# Nanobody designs against ferredoxin VI

The target was ferredoxin VI from Caulobacteraceae: MPAVTFIQTDGTRQIVRIQAGASLMEAAVRAGVPGIEAKCRGGCACVTCHVYIEPHWRSELGAPSAMEESMLDFTAAVDARSRLSCQVRVTRACHGLIVQVPAEQRVLGL

The starting nanobody, numbered sequentially along the chain, was: QVQLVESGGGLVQAGDSLRLSCAASGRTSSIRRMAWFRQAPGKEREFVAAISWSSGRTYYADSVRGRFTISKDNAKNTVNLRMNSLKSEDTAIYYCAARPGPSGGYIDLPEDWQYWGQGTQVTVSS

Folding the sequences together gives this model.
């Protein structure tokens, strides 16, 4: 099972082993990663699953769809690294993926 | 069928400010995002800033964050780039770009943008 590391803004690291085919959001919620929520469960009309992923992973993860692009416009603290973790499917090639969790989601408490 | 025309480029001194404008015409109702890219001699085109048309959400390259400000004027179908504290490394041809929406892709990749202006030269001396 590929291992993914979630990093909080304070530097805290949590390694989560993810079944290939699962989304980053599903795995993070199941493992209790702070700051990632599944309020819209697969429908992904919400922005509570925002993460940052460095550009060198793009070839393994693909690009945001038109729907994800639209939702990112309403996401707090968005930048060019931003993805919605519910839209990111994990494959075996994602072993060692590093995912940064934005502070703003935890600060707002929602 | 969107035409983009940049203006406002020129020669300035390090530390100066400059304002670029980009006017959009044609089928402007299809535009979802507009951006500025730049290309220095011998380098690839690089992302500077973008703005989402309806939401007003802005995006900046790390090299310009805090110095440059992108803004829009919906009534005039224009996007502006205010460039403060200019440095010699900001010297480049600045290109306006537009993306109809939604199409997916990454905001900072030139290949994910459909419409381009001809560019305006910005030269920062000393």
């Amino acid at each position: 099972m590929p291992a993914v590391t979630f990093i909080q803004t304070d530097g805290t690291r949590q390694i989560v082993r993810i079944q290939a085919g699962a989304s980053l959001m599903e795995a993070a919620v199941r493992a209790g990663v702070p700051g990632i929520e599944a309020k819209c469960r697969g429908g992904c009309a919400c922005v509570t699953c925002h993460v940052y992923i460095e550009p060198h992973w793009r070839s393994e993860l693909g690009a945001p769809s038109a729907m994800e692009e639209s939702m990112l416009d309403f996401t707090a603290a968005v930048d060019a690294r931003s993805r919605l973790s519910c839209q990111v499917r994990v494959t075996r090639a994602c072993h060692g993926l590093i995912v940064q969790v934005p502070a703003e989601q935890r600060v707002l408490g929602l | 069928q969107v035409q983009l025309v940049e203006s406002g480029g020129g020669l300035v001194q390090a530390g100066d400010s400059l304002r670029l404008s980009c006017a959009a015409s044609g089928r402007t109702s299809s535009i979802r995002r507009m951006a500025w890219f730049r290309q220095a001699p011998g380098k690839e085109r690089e992302f500077v800033a973008a703005i989402s048309w309806s939401s007003g959400r802005t995006y900046y390259a790390d090299s310009v964050r805090g110095r440059f400000t992108i803004s829009k004027d919906n009534a005039k179908n224009t996007v502006n780039l205010r460039m403060n504290s200019l440095k010699s490394e900001d010297t480049a041809i600045y290109y306006c770009a537009a993306r109809p929406g939604p199409s997916g892709g990454y905001i900072d990749l030139p290949e994910d943008w459909q419409y381009w202006g001809q560019g305006t030269q910005v030269t920062v001396s000393s």

All structures and binding outcomes here are computational predictions, and none came from an assay.

## 1. Q114D

With Q114D, predicted binding stayed about level with the parent sequence, the best design so far. Neither side chain at this CDR3 position made steady contact with the target, and the mutation was dropped.

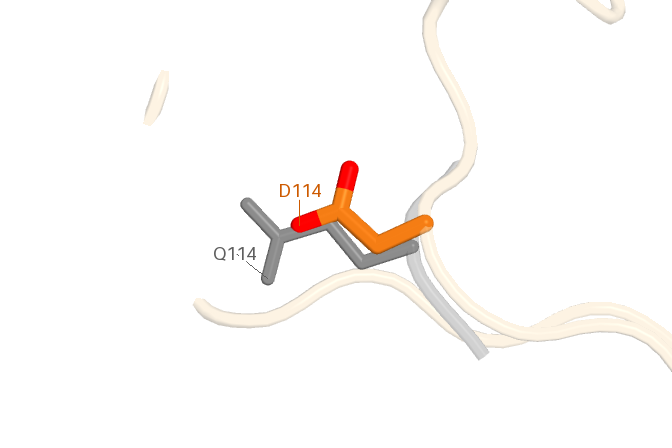
Q114D, with no target residue close enough to draw; close-ups show old side chains in gray, new ones in orange and target residues in blue. The close-ups each come from a single predicted structure, whose polar contacts are dashed; the text goes by what most predictions agree on, which may be fewer bonds.

## 2. R33S/G104N/Y106E

On this prediction, R33S/G104N/Y106E would make binding far weaker, and no reliable pose emerged. In the parent, CDR1's R33 had formed salt bridges with target E69 and D73. In CDR3, G104 had hydrogen-bonded to target E69 through its backbone, and Y106 had lain against target R58 and G62–P64. Any of the substitutions could have been responsible.

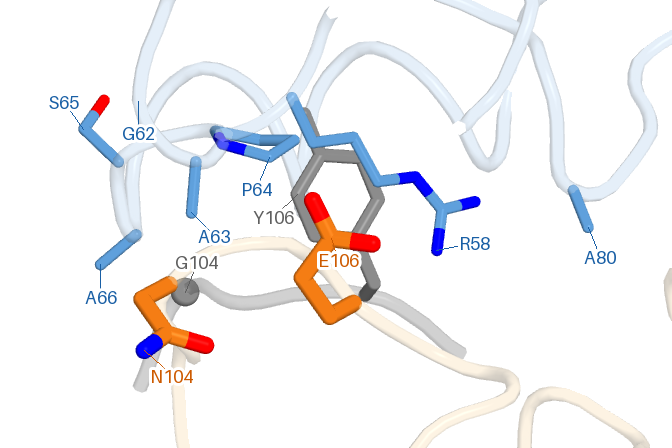
Y106E and G104N laid onto the parent pose, near target R58, G62–A66 and A80.

## 3. R32I

When R32I was modeled, the complex was essentially unaffected. This CDR1 arginine had paired with target D73, whereas isoleucine only grazed target E69. That salt bridge seemed dispensable here, but the parent sequence was kept.

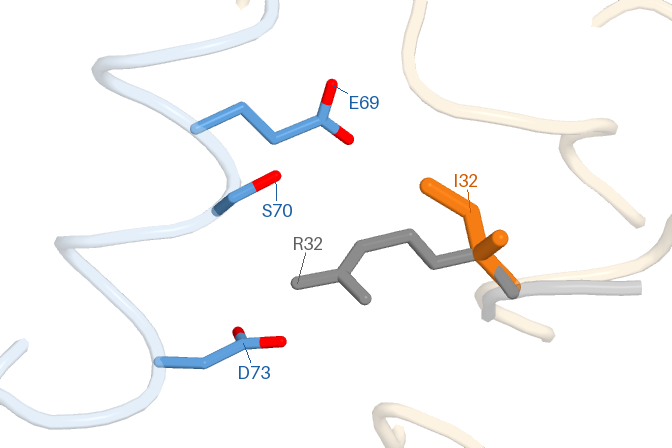
R32I beside target E69, S70 and D73.

## 4. S55R

S55R left the binder's predicted potency about the same. In CDR2, serine had just reached target D73. Arginine rested against target D73 and F74, while binder Y59 lost its hydrogen bond to D73. The changes may have offset each other, and S55 stayed.

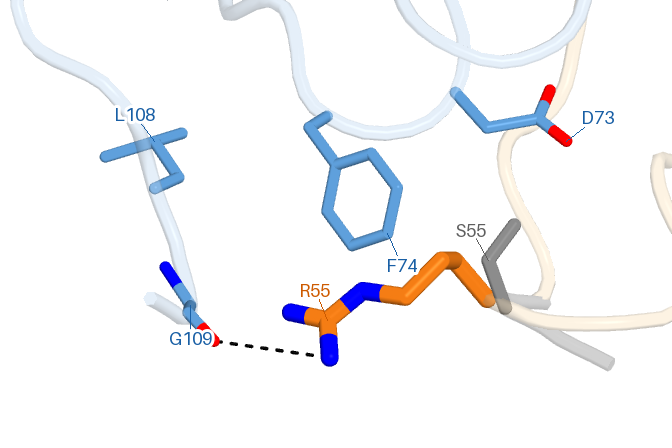
S55R near target D73, F74, L108 and G109.

## 5. D108S

Once D108S was introduced, the binder was predicted to hold the target more tightly. This CDR3 mutation gave up a salt bridge with target R58, leaving only light contact with target P55 and A80. Other CDR3 contacts loosened too, but binder S55 and R57 settled against target D73, with S55 adding a hydrogen bond. A smaller, neutral residue may have let the binder seat better. This design became the parent sequence.

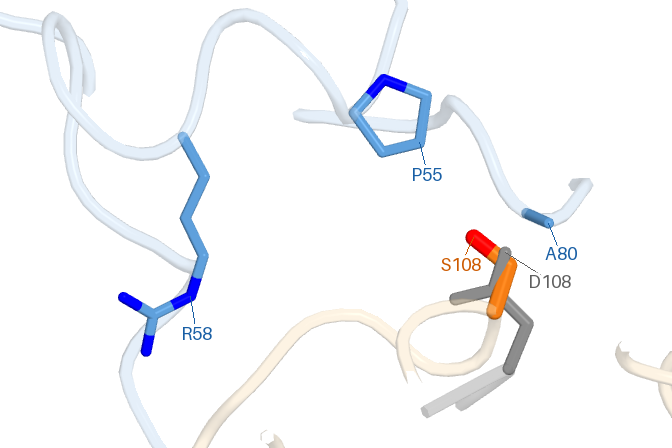
D108S near target P55, R58 and A80.

## 6. G101P/S103V/I107F

In the G101P/S103V/I107F mutant, predicted binding was greatly enhanced. Within CDR3, position 101 still made no steady contact, and 103 still only brushed target A66 and E69. I107 had skimmed target E69, but F107 lay against the target loop at D79 and A80. Binder R57 also gained a hydrogen bond to the target's L72 backbone. This design alone could not apportion the credit, and all three mutations entered the parent sequence.

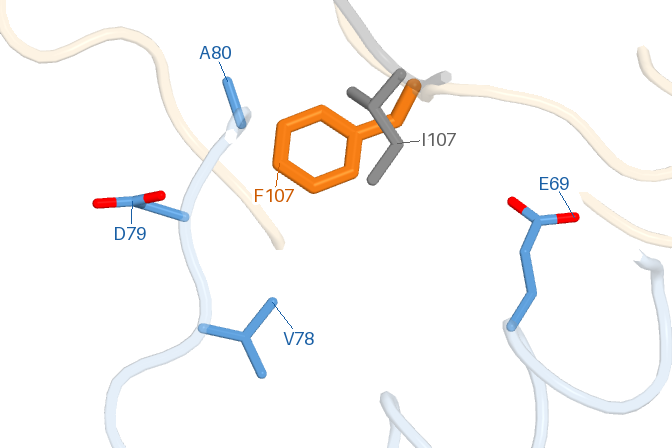
I107F near target E69 and V78–A80.

## 7. R33H/Y59F/G105A

For R33H/Y59F/G105A, predicted binding deteriorated sharply from the new parent, with no dependable pose. Histidine lacks the reach and steady charge with which R33 had bridged target E69 and D73. Phenylalanine lacks the hydroxyl that Y59 had offered target D73, and alanine added bulk where G105 had met the target's P64 backbone. Their effects could not be separated.

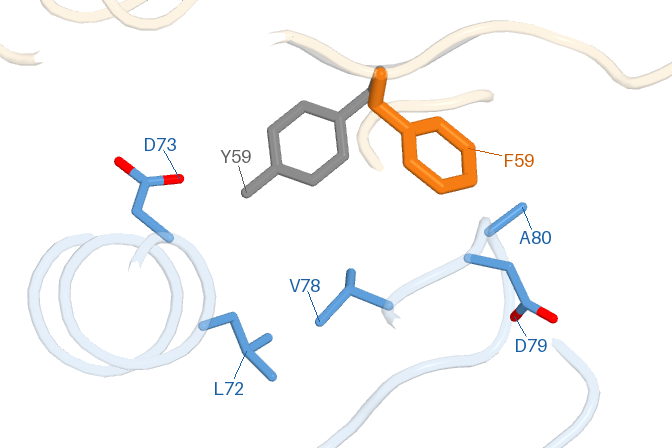
Y59F laid onto the parent pose, near target L72, D73 and V78–A80.

## 8. R32Y/V103S/S108V

By this prediction, R32Y/V103S/S108V would weaken binding greatly. Binder R32, which now paired with target E69, gave way to a tyrosine that hydrogen-bonded to it instead. Position 103 remained peripheral, and V108 pressed more fully against target P55 and A80. The lost charge or the extra bulk at 108 may have mattered, but the contacts did not single out a cause.

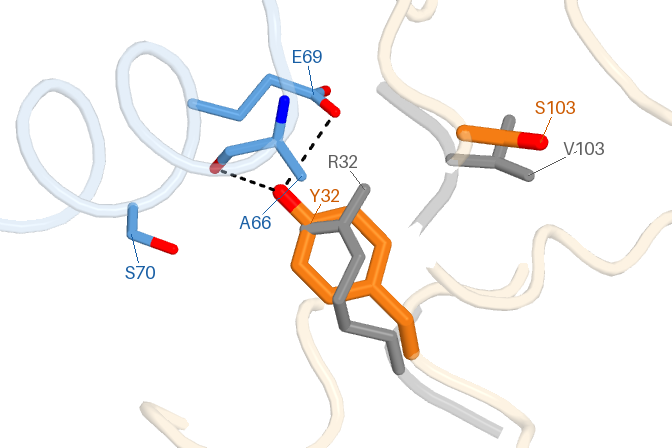
R32Y and V103S near target A66, E69 and S70.

## 9. F107I

When F107I was modeled, the complex was strongly destabilized. Isoleucine kept contact with target A80 but not D79, and renewed packing by binder R57 and L109 did not compensate. This reversion isolated F107 as important to the parent sequence, probably because its broad ring covered the target loop better.

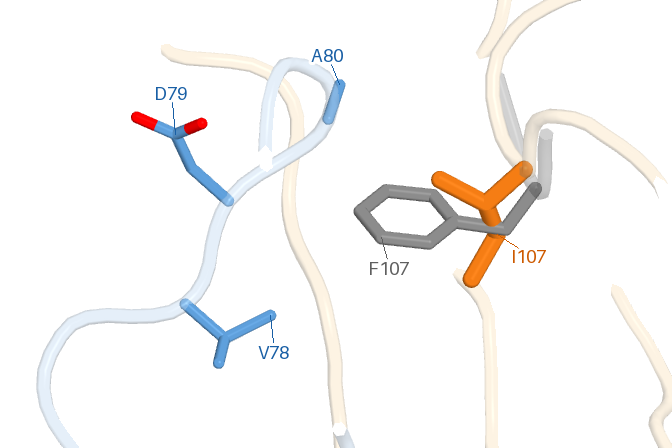
F107I against target V78, D79 and A80.

## 10. R33S

R33S rendered the binder far less potent in the prediction. Arginine had paired with target E69 and D73 and hydrogen-bonded to the E69 backbone, whereas serine made no lasting contact. These acids sit one helical turn apart, an arrangement suited to a long, positively charged side chain. This mutation alone might account for design 2.

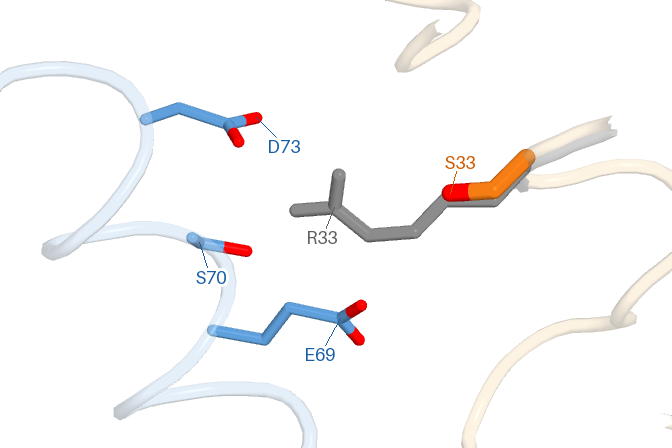
R33S facing target E69, S70 and D73.

## 11. R33M

With R33M in place, the binder was expected to bind much more loosely, and its pose was uncertain. Methionine retains much of arginine's length but cannot form salt bridges with target E69 and D73. Together with R33S, this suggested that the charged head group was what mattered.

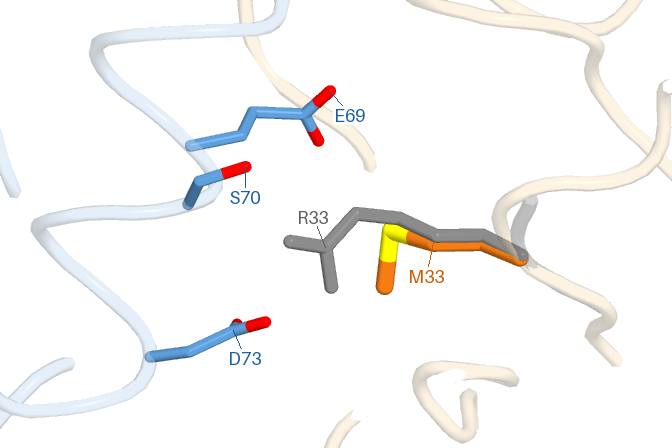
R33M laid onto the parent pose, facing target E69, S70 and D73.

## 12. G105R

In the G105R mutant, predicted binding was greatly diminished, and no convincing pose was found. Glycine had made a backbone-to-backbone hydrogen bond with target P64. So close an approach probably left little room for a side chain, or required a backbone shape that glycine adopts most easily.

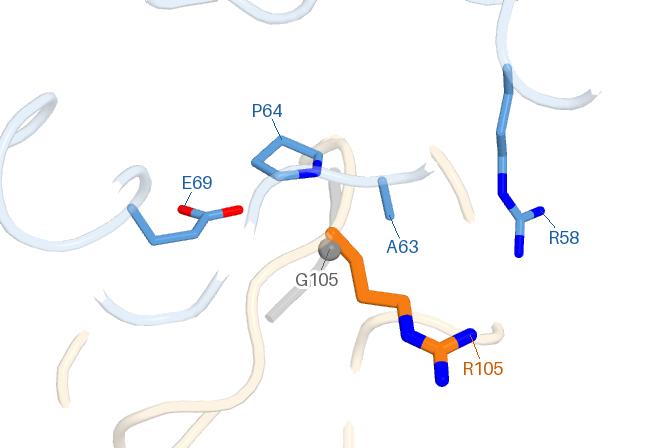
G105R near target R58, A63, P64 and E69.

## 13. L109I

For L109I, predicted binding remained roughly unchanged. The CDR3 leucine had rested on target P55, while isoleucine touched target P55 and R58 only lightly, and binder R99 gained packing against target E69. The position appeared to tolerate either isomer, and leucine was retained.

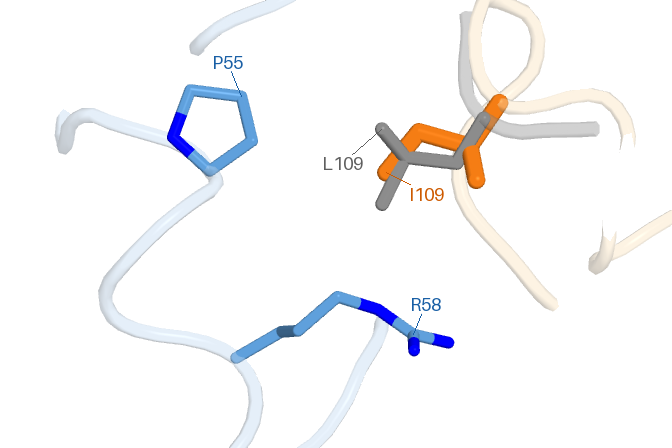
L109I beside target P55 and R58.

## 14. S52K/Y59W/P102M

On this prediction, S52K/Y59W/P102M would make binding weaker. In CDR2, K52 replaced serine's hydrogen bond to target D73 with a salt bridge. W59 stayed against target V78 but lost the hydrogen bond to D73, and position 102 still only grazed target A66. Binder R32 lost its contacts with target A66 and E69, and R33 lost its hydrogen bond to the E69 backbone. The bulkier residues may together have displaced CDR1.

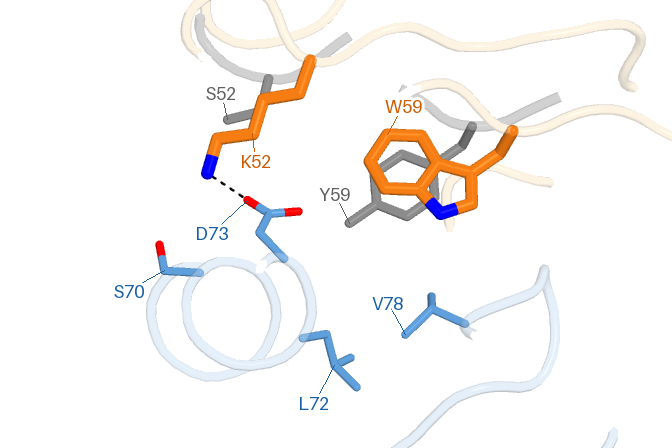
Y59W and S52K near target S70, L72, D73 and V78.

## 15. S108M

Modeling S108M gave a much less stable complex. Methionine spread over target V78, D79 and A80, far beyond serine's light contact, but binder R32 lost its hold on target A66 and E69. Extra bulk at 108 probably shifted the binder, consistent with serine also having outperformed aspartate.

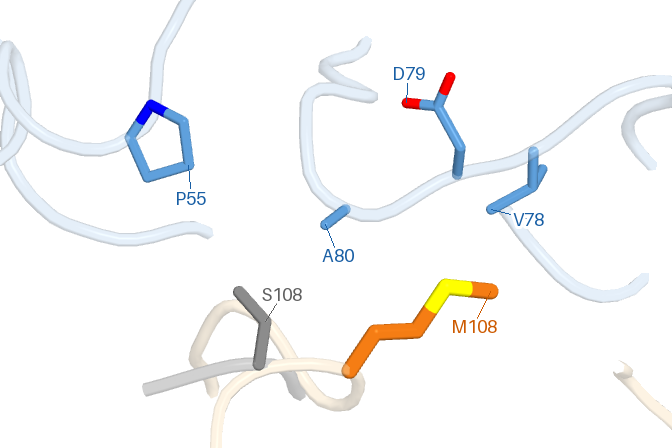
S108M near target P55 and V78–A80.

## 16. R32T/R33N/Y106M

R32T/R33N/Y106M was predicted to render the binder far less potent, and its placement was unresolved. It removed both CDR1 charges facing target E69. It also removed the tyrosine that had nestled among target P55, R58, A63 and P64 and hydrogen-bonded to target R83. Losing R33 could have sufficed, so this said little about Y106 alone.

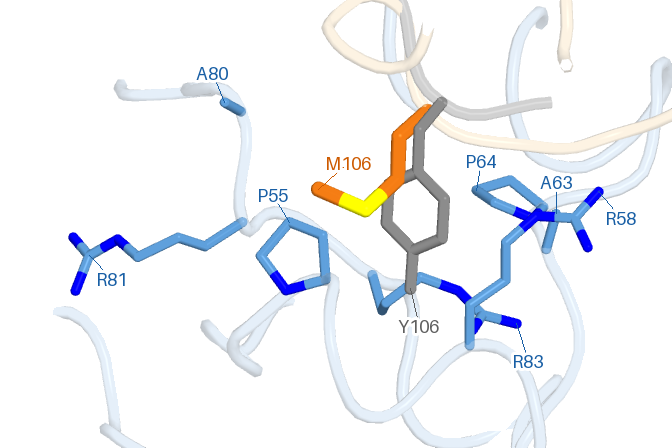
Y106M laid onto the parent pose, near target P55, R58, A63, P64 and R83.

## 17. S55T/Y59F/Y106V

Once S55T/Y59F/Y106V was introduced, the binder was predicted to bind far more loosely, without a trustworthy pose. Binder S55 and Y59 had both hydrogen-bonded to target D73, which threonine could still do but phenylalanine could not. Valine lacked Y106's ring and its hydroxyl for target R83. Because design 4 had tolerated losing the Y59 bond, Y106V was a plausible but unproven cause.

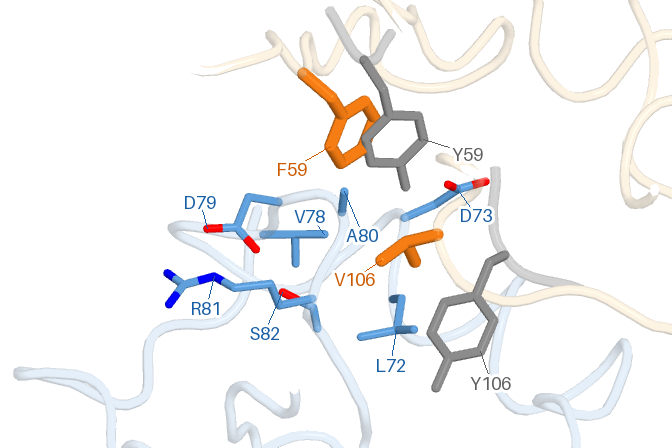
Y106V and Y59F near target L72, D73 and V78–S82.

## 18. R99K/V103M/G105I

In the R99K/V103M/G105I mutant, predicted binding was heavily diminished, and the pose could not be established. In CDR3, lysine kept the charge that R99 had presented to target E69, and V103 had made little contact to begin with. Isoleucine at 105 probably crowded the approach to target P64, as inferred for G105R, though it was not tested alone.

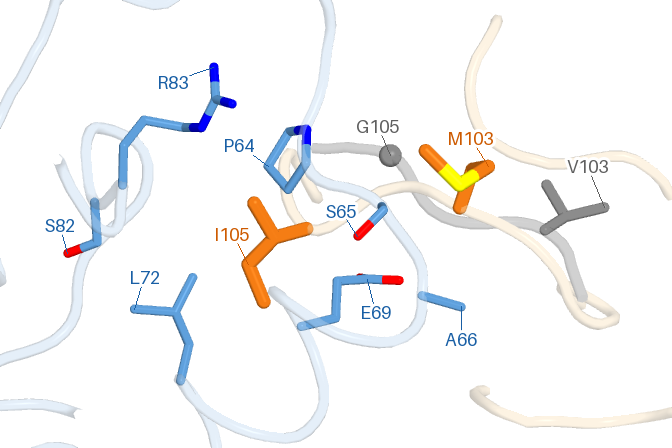
G105I and V103M laid onto the parent pose, near target P64–A66, E69 and R83.

## What this target wants from a binder

Design 6 was the best overall. It carried G101P/S103V/I107F/D108S and had a confidently modeled interface, with predicted binding far stronger than at the start.

Its sequence was: QVQLVESGGGLVQAGDSLRLSCAASGRTSSIRRMAWFRQAPGKEREFVAAISWSSGRTYYADSVRGRFTISKDNAKNTVNLRMNSLKSEDTAIYYCAARPPPVGGYFSLPEDWQYWGQGTQVTVSS

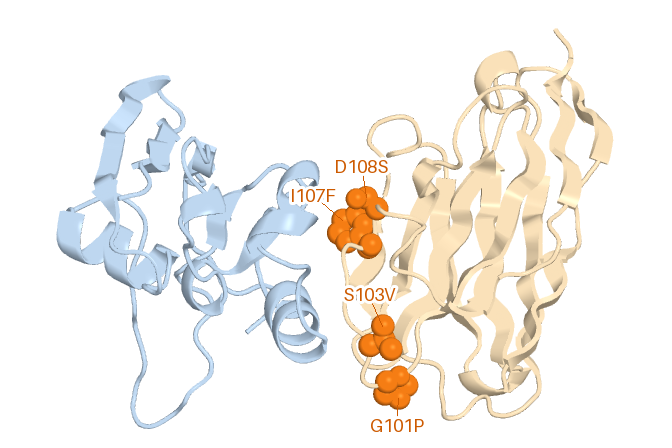
The final complex, with the target in pale blue, the binder in pale orange and side chains that differ from the start as orange spheres.

The predictions favored positive charge and hydrogen-bond donors facing the target's acidic helix. Binder R33 was the clearest requirement, bridging target E69 and D73. Binder R32 and R99 also paired with E69, while S52, S55, R57 and Y59 hydrogen-bonded to D73 or the nearby backbone.

In CDR3, they favored glycine at 105 against target P64, phenylalanine at 107 over target D79 and A80, and a small, neutral serine at 108. Binder Y106 made broad contact from target P55 to R83 and looked worth keeping, although it was never changed alone. Binder L109 and D112 completed the interface at target P55 and R58.

The predictions argued against removing the charge at binder position 33, adding a side chain at 105, returning to isoleucine at 107 or enlarging 108. New contacts were not enough in themselves, since bulkier residues sometimes gained them while CDR1 lost its own.